# Side-chain substitutions in a minibinder against a DUF4280 protein

The target was a DUF4280 domain-containing protein from Pseudomonadota. Its binding site consisted mostly of loops rich in leucine, valine and proline, and the starting design was a 71-residue minibinder with three helices.

Target sequence: MALHVCAGATLKCSLGLTPSTMVILPLHRMLTNGKPAANIGDHVPLLNILPFGVCQLTRLPCVPATPAPWVVGAPNAIVDNLPLLNDSSILNCMLGGIVEVVRAGQSTELVP

Starting design: GPRDVPEETREEMRAAFRLQIRQLRKAFGDIASSEEIRRLLKAALRYLAKKDPEIYRTAKEILDEVIEEMN

Computed backbone of the complex, before any changes:
Amino acid sequence: MALHVCAGATLKCSLGLTPSTMVILPLHRMLTNGKPAANIGDHVPLLNILPFGVCQLTRLPCVPATPAPWVVGAPNAIVDNLPLLNDSSILNCMLGGIVEVVRAGQSTELVP
Amino acid sequence: GPRDVPEETREEMRAAFRLQIRQLRKAFGDIASSEEIRRLLKAALRYLAKKDPEIYRTAKEILDEVIEEMN
């Protein structure tokens, strides 16, 4: 069981100097506790995944290179027809960084 | 119509766009104008909203409002 992720979650990248806040546009999303829940499709650069400050590899402002969905282990929980994110999910950046959840954006709801 | 999207959803869209614009300006404001950031977000909305053209239209309207608000 892990916390589900919603808009406002804090993310970090292993190559980024600063964490960033996850954004989910509520396009077909019911709000839970005032915020939309995240799914594995919420990986779009600069829309869902905001810059992690300066990238340690490039030494330039982060441009998240996240073309693939999140990797998550919660297949029974679905939002907007895709598996829900939990706080153990990871997202791969093509530059070699690993994006992880630092705070899920809510603290009361768990998913398998 | 424009009343089909609940007000709480509209407020969450505004909050999302404000955060996106603020962070993009912080990261890229030296190399991208506000108009370029606007065009980036609108193009990306087209990919996210193909399931529901009405919500997409509402999201574009709200984005324009937020950009004017933040100028």

All structures and binding effects were computed rather than measured. Each variant was built on and compared with the working design, the best sequence up to that point. Substitutions always refer to the binder.

## L19Q/Q20R

The L19Q/Q20R variant was predicted to associate far less readily than the starting design. In helix 1, L19 had rested against target T21, V23 and L50, whereas glutamine made no lasting contact. R20 kept Q20's hydrogen bond to the target L47 backbone and reached target L25, but the binder shifted. Either the lost leucine or a charge among nonpolar residues could have been responsible.

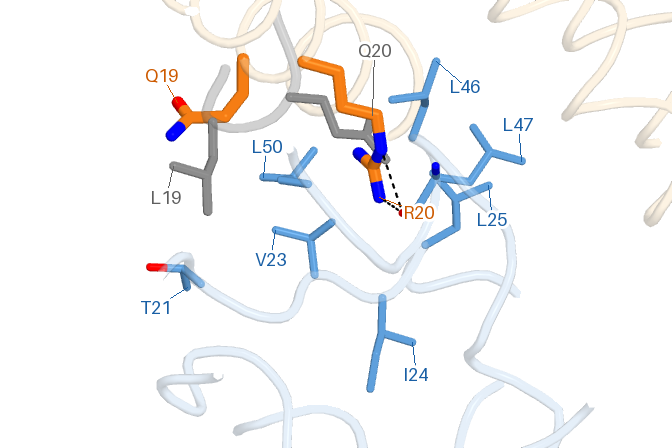
L19Q/Q20R near target T21, V23, L25, L47 and L50, with old side chains in gray, new ones in orange and target residues in blue. In every panel, a dashed line is a polar contact in that particular model; only those that persist from model to model count as bonds in the text.

## F17R/F28N

Predicted affinity after F17R/F28N stood far below that of the working design. These helix 1 phenylalanines had covered separate patches, F17 meeting target L25 and F28 meeting target L46, P51, P61 and V63. The variant could not be placed reliably, and the effects of the two polar replacements could not be separated.

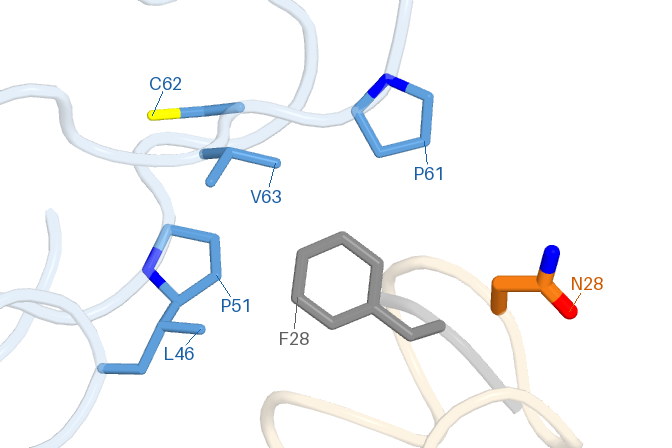
F28N near target L46, P51, P61 and V63, with the variant laid onto the earlier design's pose.

## F28N

F28N alone was flagged for a large predicted loss of affinity. Asparagine only grazed target P61 and gave up the ring's other contacts. A small amide probably could not cover this broad nonpolar patch, and the substitution was sufficient for a severe setback even with F17 intact.

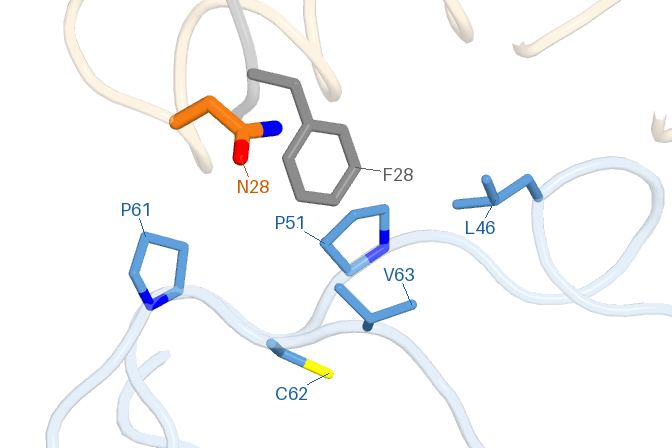
F28N beside target L46, P51, P61, C62 and V63.

## Q20I

The predicted consequence of Q20I was stronger binding. Glutamine had touched target V23 and hydrogen-bonded to the target L47 backbone; isoleucine gave up that bond and nestled against V23, L47 and L50. Burying a branched hydrocarbon among these aliphatic residues apparently outweighed the lost bond. Binder L24, L45 and Y47 also gained contacts, while L19, F28 and K51 lost some. Q20I entered the working design.

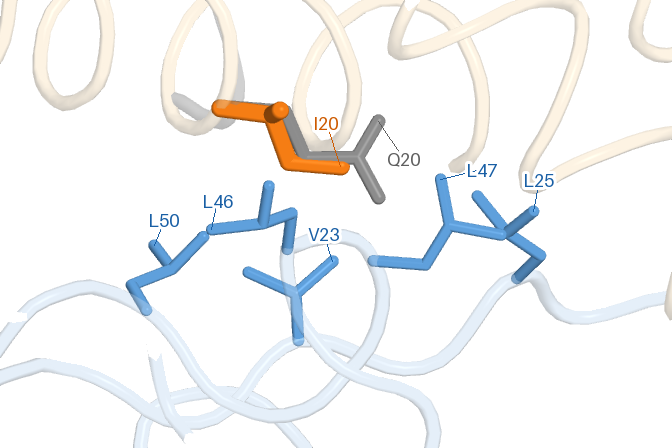
Q20I among target V23, L25, L46, L47 and L50.

## V5I/L45Y

Grafting V5I/L45Y onto the working design loosened its modelled grip. V5, in the N-terminal loop, had touched target L27, and L45, in helix 2, had touched target L47. Neither replacement held a stable contact. The larger side chains may have fitted poorly, although neither was tested alone.

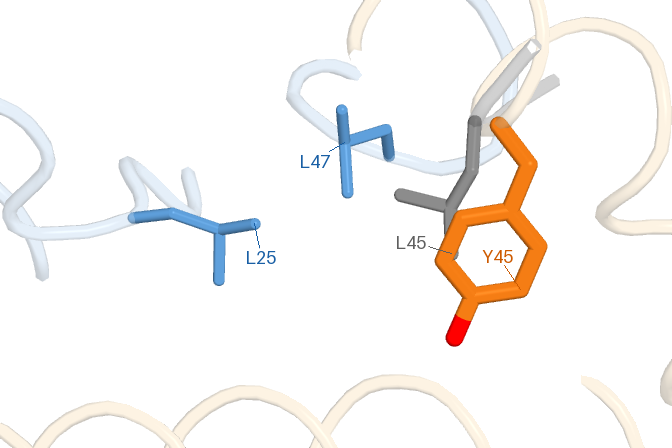
L45Y near target L25 and L47.

## I20R/L48I

I20R/L48I appeared strongly unfavorable to predicted binding. I20 had filled the space between target V23, L47 and L50, and L48 in helix 2 had also leaned on L47. No dependable binding mode emerged. Arginine at position 20 had now featured in two severe losses, consistent with a cost for burying charge, but each time alongside another substitution.

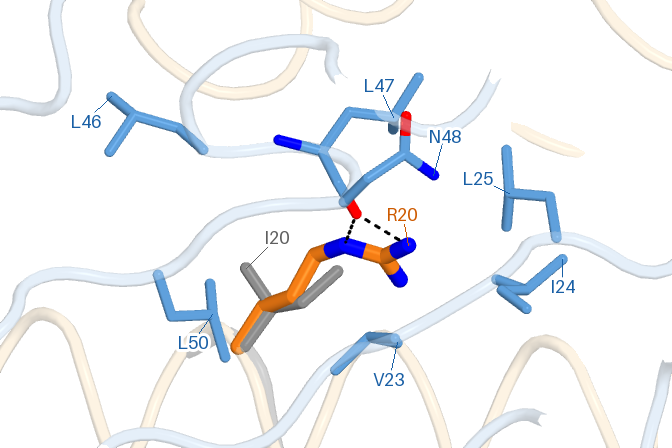
I20R near target V23, L25, L47 and L50.

## M13W

The M13W variant was expected to associate about as readily as the working design. In helix 1, methionine had contacted target P26. Tryptophan retained that contact, reached target L25 and hydrogen-bonded to the P26 backbone. The added interactions brought no evident benefit, and M13 was kept.

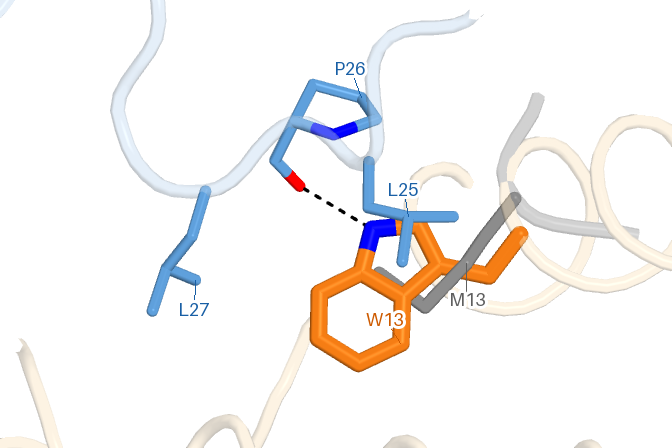
M13W beside target L25, P26 and L27.

## E54D

Computed affinity after E54D stood roughly level with that of the working design. E54, in helix 3, had only brushed target L27 and H28, and the shorter aspartate kept no regular contact. So marginal an interaction probably contributed little. The substitution was not retained.

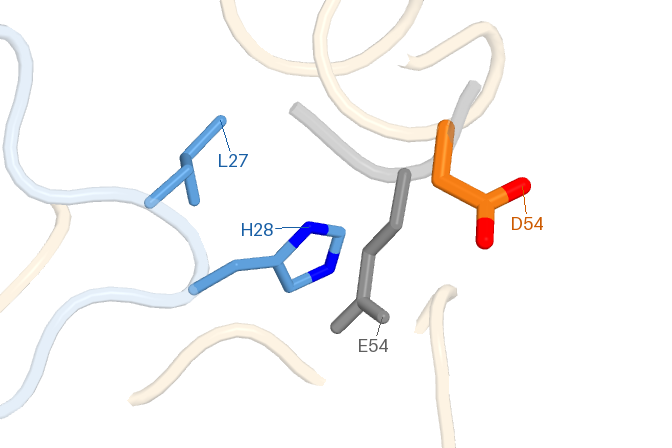
E54D near target L27 and H28.

## I20F/F28Y

I20F/F28Y was marked as a large loss in predicted affinity. The original side chains had served the target's V23/L47/L50 and P51/P61/V63 patches, respectively, and the variant yielded no trustworthy complex. A rigid ring at position 20 may have crowded the site, or a hydroxyl at position 28 may have suited its nonpolar surroundings poorly.

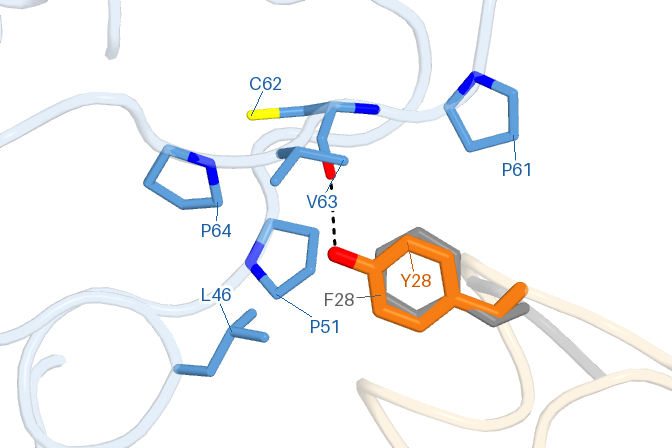
F28Y near target L46, P51, P61, V63 and P64.

## D52M

D52M resulted in weaker modelled binding. D52, in the loop between helices 2 and 3, had hydrogen-bonded to target H28; methionine lay against target L27 instead. The new nonpolar contact apparently did not make up for the polar one, though aspartate may also have helped shape the binder's loop.

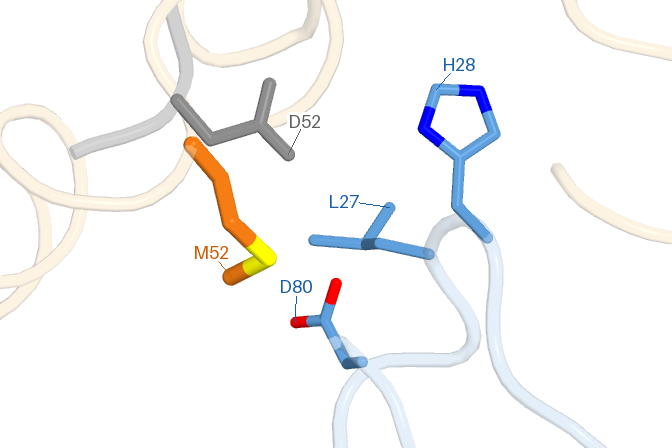
D52M near target L27, H28 and D80.

## Q23I

Adding Q23I left the working design's predicted grip essentially unchanged. Both glutamine and isoleucine at this helix 1 position touched target L50, while nearby binder L19 lost its contacts with target T21 and V23. Unlike at position 20, exchanging an amide for a hydrocarbon offered no net advantage, and Q23 stayed.

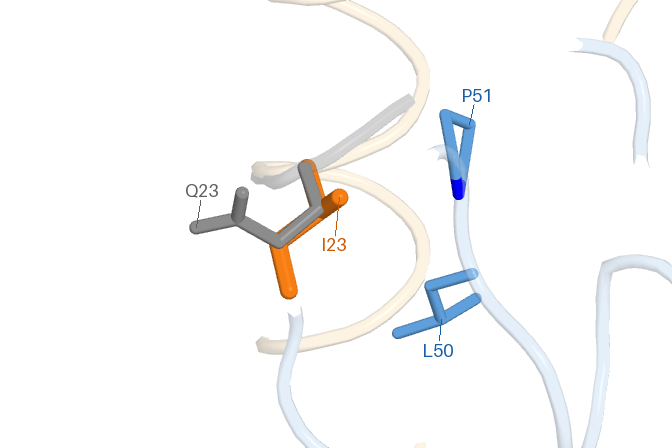
Q23I beside target L50 and P51.

## V5N/E8L

V5N/E8L seemed inconsequential for computed binding. V5 had contacted target L27, and E8 in helix 1 had skimmed target L31. Neither replacement engaged the target consistently, but binder T9 and P2 picked up L27 and L31, respectively, perhaps compensating. The pair was not carried forward.

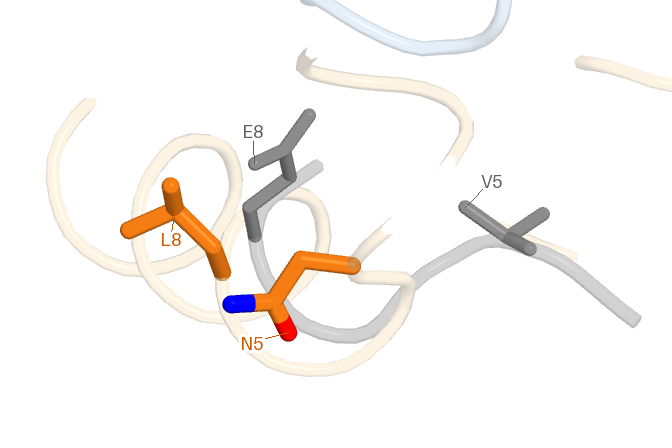
V5N/E8L, with the old binder laid onto the new pose and no target residue close enough to be drawn.

## F17Y/F28K

The F17Y/F28K variant was predicted to bind far less readily than the working design. Y17 preserved the contact with target L25, whereas K28 lost the ring's hold on target P51, P61 and V63. Together with F28N, this suggested position 28 as the main cause, although a contribution from F17Y was not excluded.

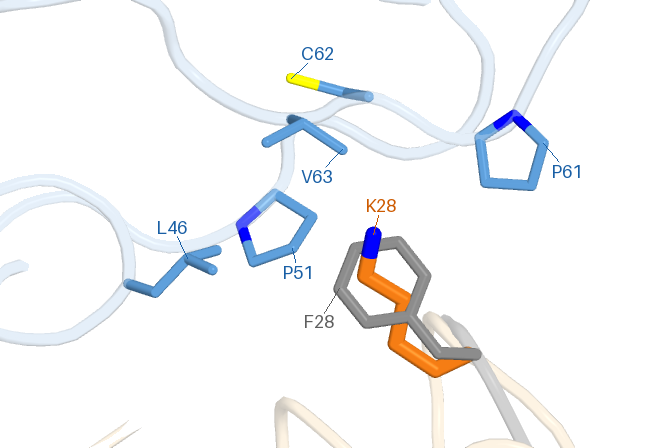
F28K near target L46, P51, P61 and V63.

## I20E

Modelled affinity after I20E fell far below that of the working design. Glutamate still touched target V23 and L47 but no longer reached L50. A salt bridge between binder K51 and target D80 reappeared without offsetting the loss. Stripping water from a carboxylate in this nonpolar patch was a likely penalty.

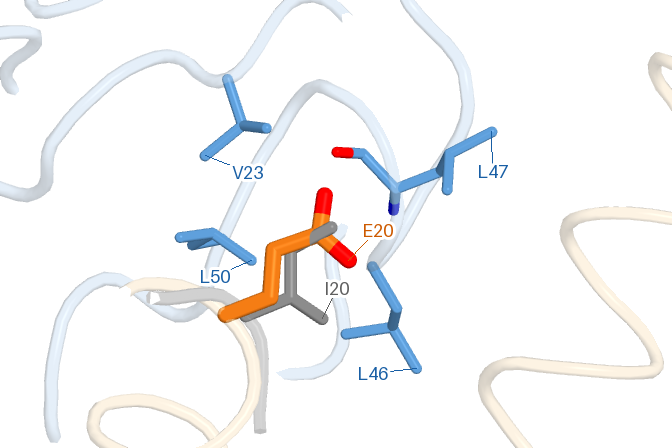
I20E among target V23, L46, L47 and L50.

## A44I/L48D

A44I/L48D registered as approximately neutral for predicted affinity. Both helix 2 positions touched target L47 before and after, and I44 additionally reached target L46. Binder L45 and Y47 lost contacts, while F28 and D52 regained some. The larger residue at 44 may have balanced the loss of leucine at 48, or position 48 may simply have tolerated charge. Neither substitution was kept.

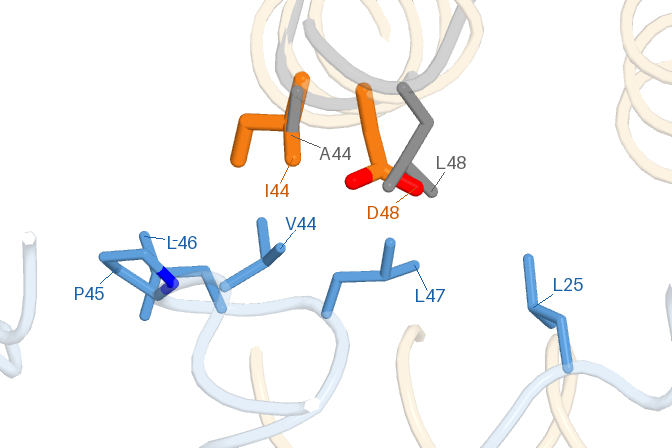
A44I/L48D near target L25, V44, P45, L46 and L47.

## I20M

The computed effect of I20M was weakened binding. Methionine met the same target residues as isoleucine, V23, L47 and L50, although binder L45 lost touch with L47. The contacts at position 20 therefore did not explain the result. Isoleucine's compact, branched shape may have fitted more snugly than a flexible chain.

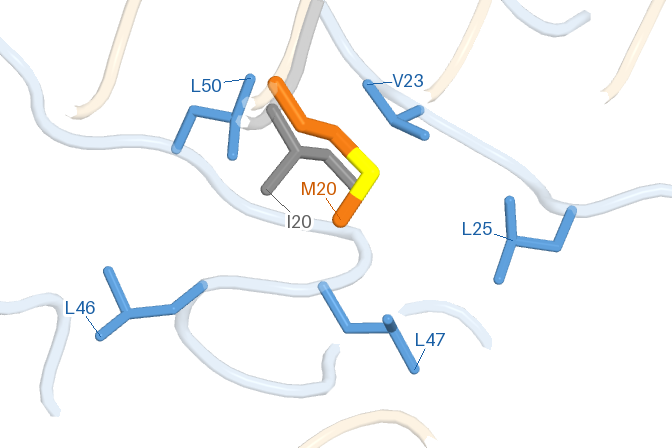
I20M among target V23, L25, L46, L47 and L50.

## A27Y

Introducing A27Y made little difference to the modelled grip. Alanine in helix 1 had touched target P51, and tyrosine extended to target G53 and P61 as well. However, binder I20, L24 and L45 lost contacts with target L50, P51 and L47, respectively. The ring seemed to redistribute the packing without improving it, and A27 remained.

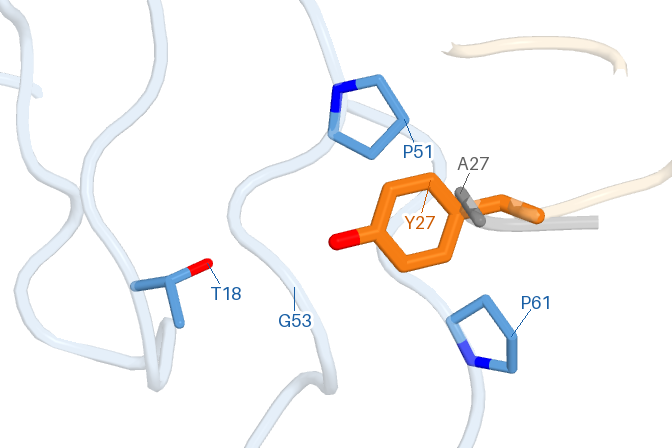
A27Y near target T18, P51, G53 and P61.

## F17M/I55L

F17M/I55L appeared favorable to predicted binding. M17 made only glancing contact with target L25, where phenylalanine had rested, and L55 in helix 3 kept isoleucine's contact with target L27. Binder T9 and M13 gained contacts with L27, while T9 and E12 left target P26. The helices may have settled better around L27, but neither substitution could be credited alone. Both entered the working design.

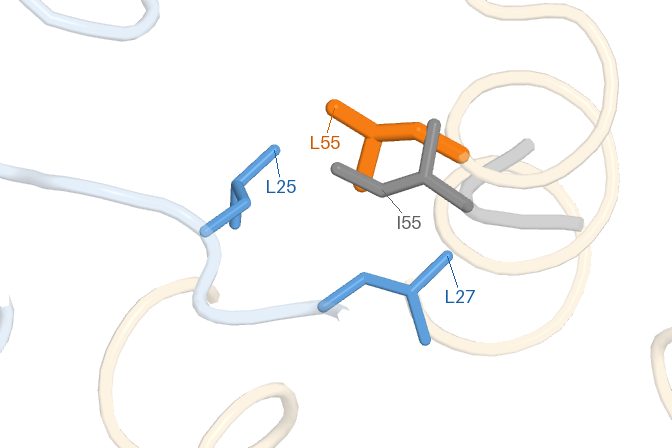
I55L beside target L25 and L27.

## The resulting design

The best design overall carried F17M/Q20I/I55L. It was predicted to bind far better than the starting design, with a confidently modelled interface.

Final design: GPRDVPEETREEMRAAMRLIIRQLRKAFGDIASSEEIRRLLKAALRYLAKKDPELYRTAKEILDEVIEEMN

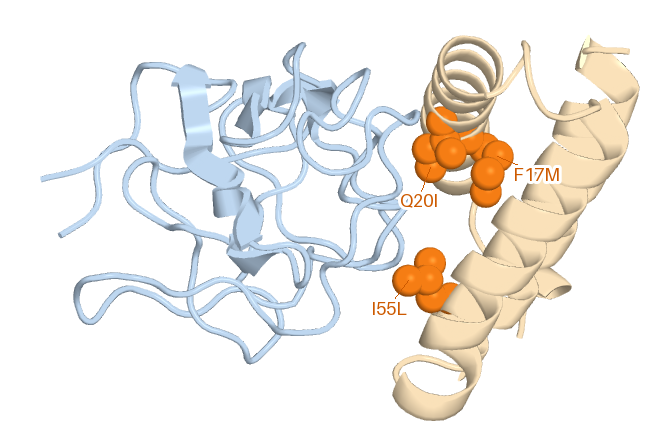
The whole final complex, with the target in pale blue, the binder in pale orange and side chains that differ from the start as orange spheres.

## What the predictions favor

The predictions favored close nonpolar packing, with the clearest demands at binder positions 20 and 28. Against target V23, L47 and L50, position 20 did best with branched, aliphatic isoleucine, ahead of glutamine and methionine and far ahead of glutamate. Position 28 favored phenylalanine, which finally covered target P51, P61, C62 and V63; every variant that replaced it fared far worse.

Around these anchors, binder L24, L40, A44, L45 and L48 lined target L46 and L47, and Y47 hydrogen-bonded to target H43. Target L27 was surrounded by binder V5, T9, M13, E54 and L55, with leucine at 55 favored in combination with methionine at 17. Aspartate was preferred to methionine at binder position 52, although its bond to target H28 was not among the final contacts.

The predictions argued chiefly against charge at position 20 and polar side chains at position 28. Evidence against arginine or phenylalanine at 20, lysine or tyrosine at 28, glutamine at 19 and tyrosine at 45 came only from paired substitutions. Added bulk at positions 13 and 27 extended the contacts without raising predicted affinity, suggesting that fit at the anchors mattered more than a wider footprint.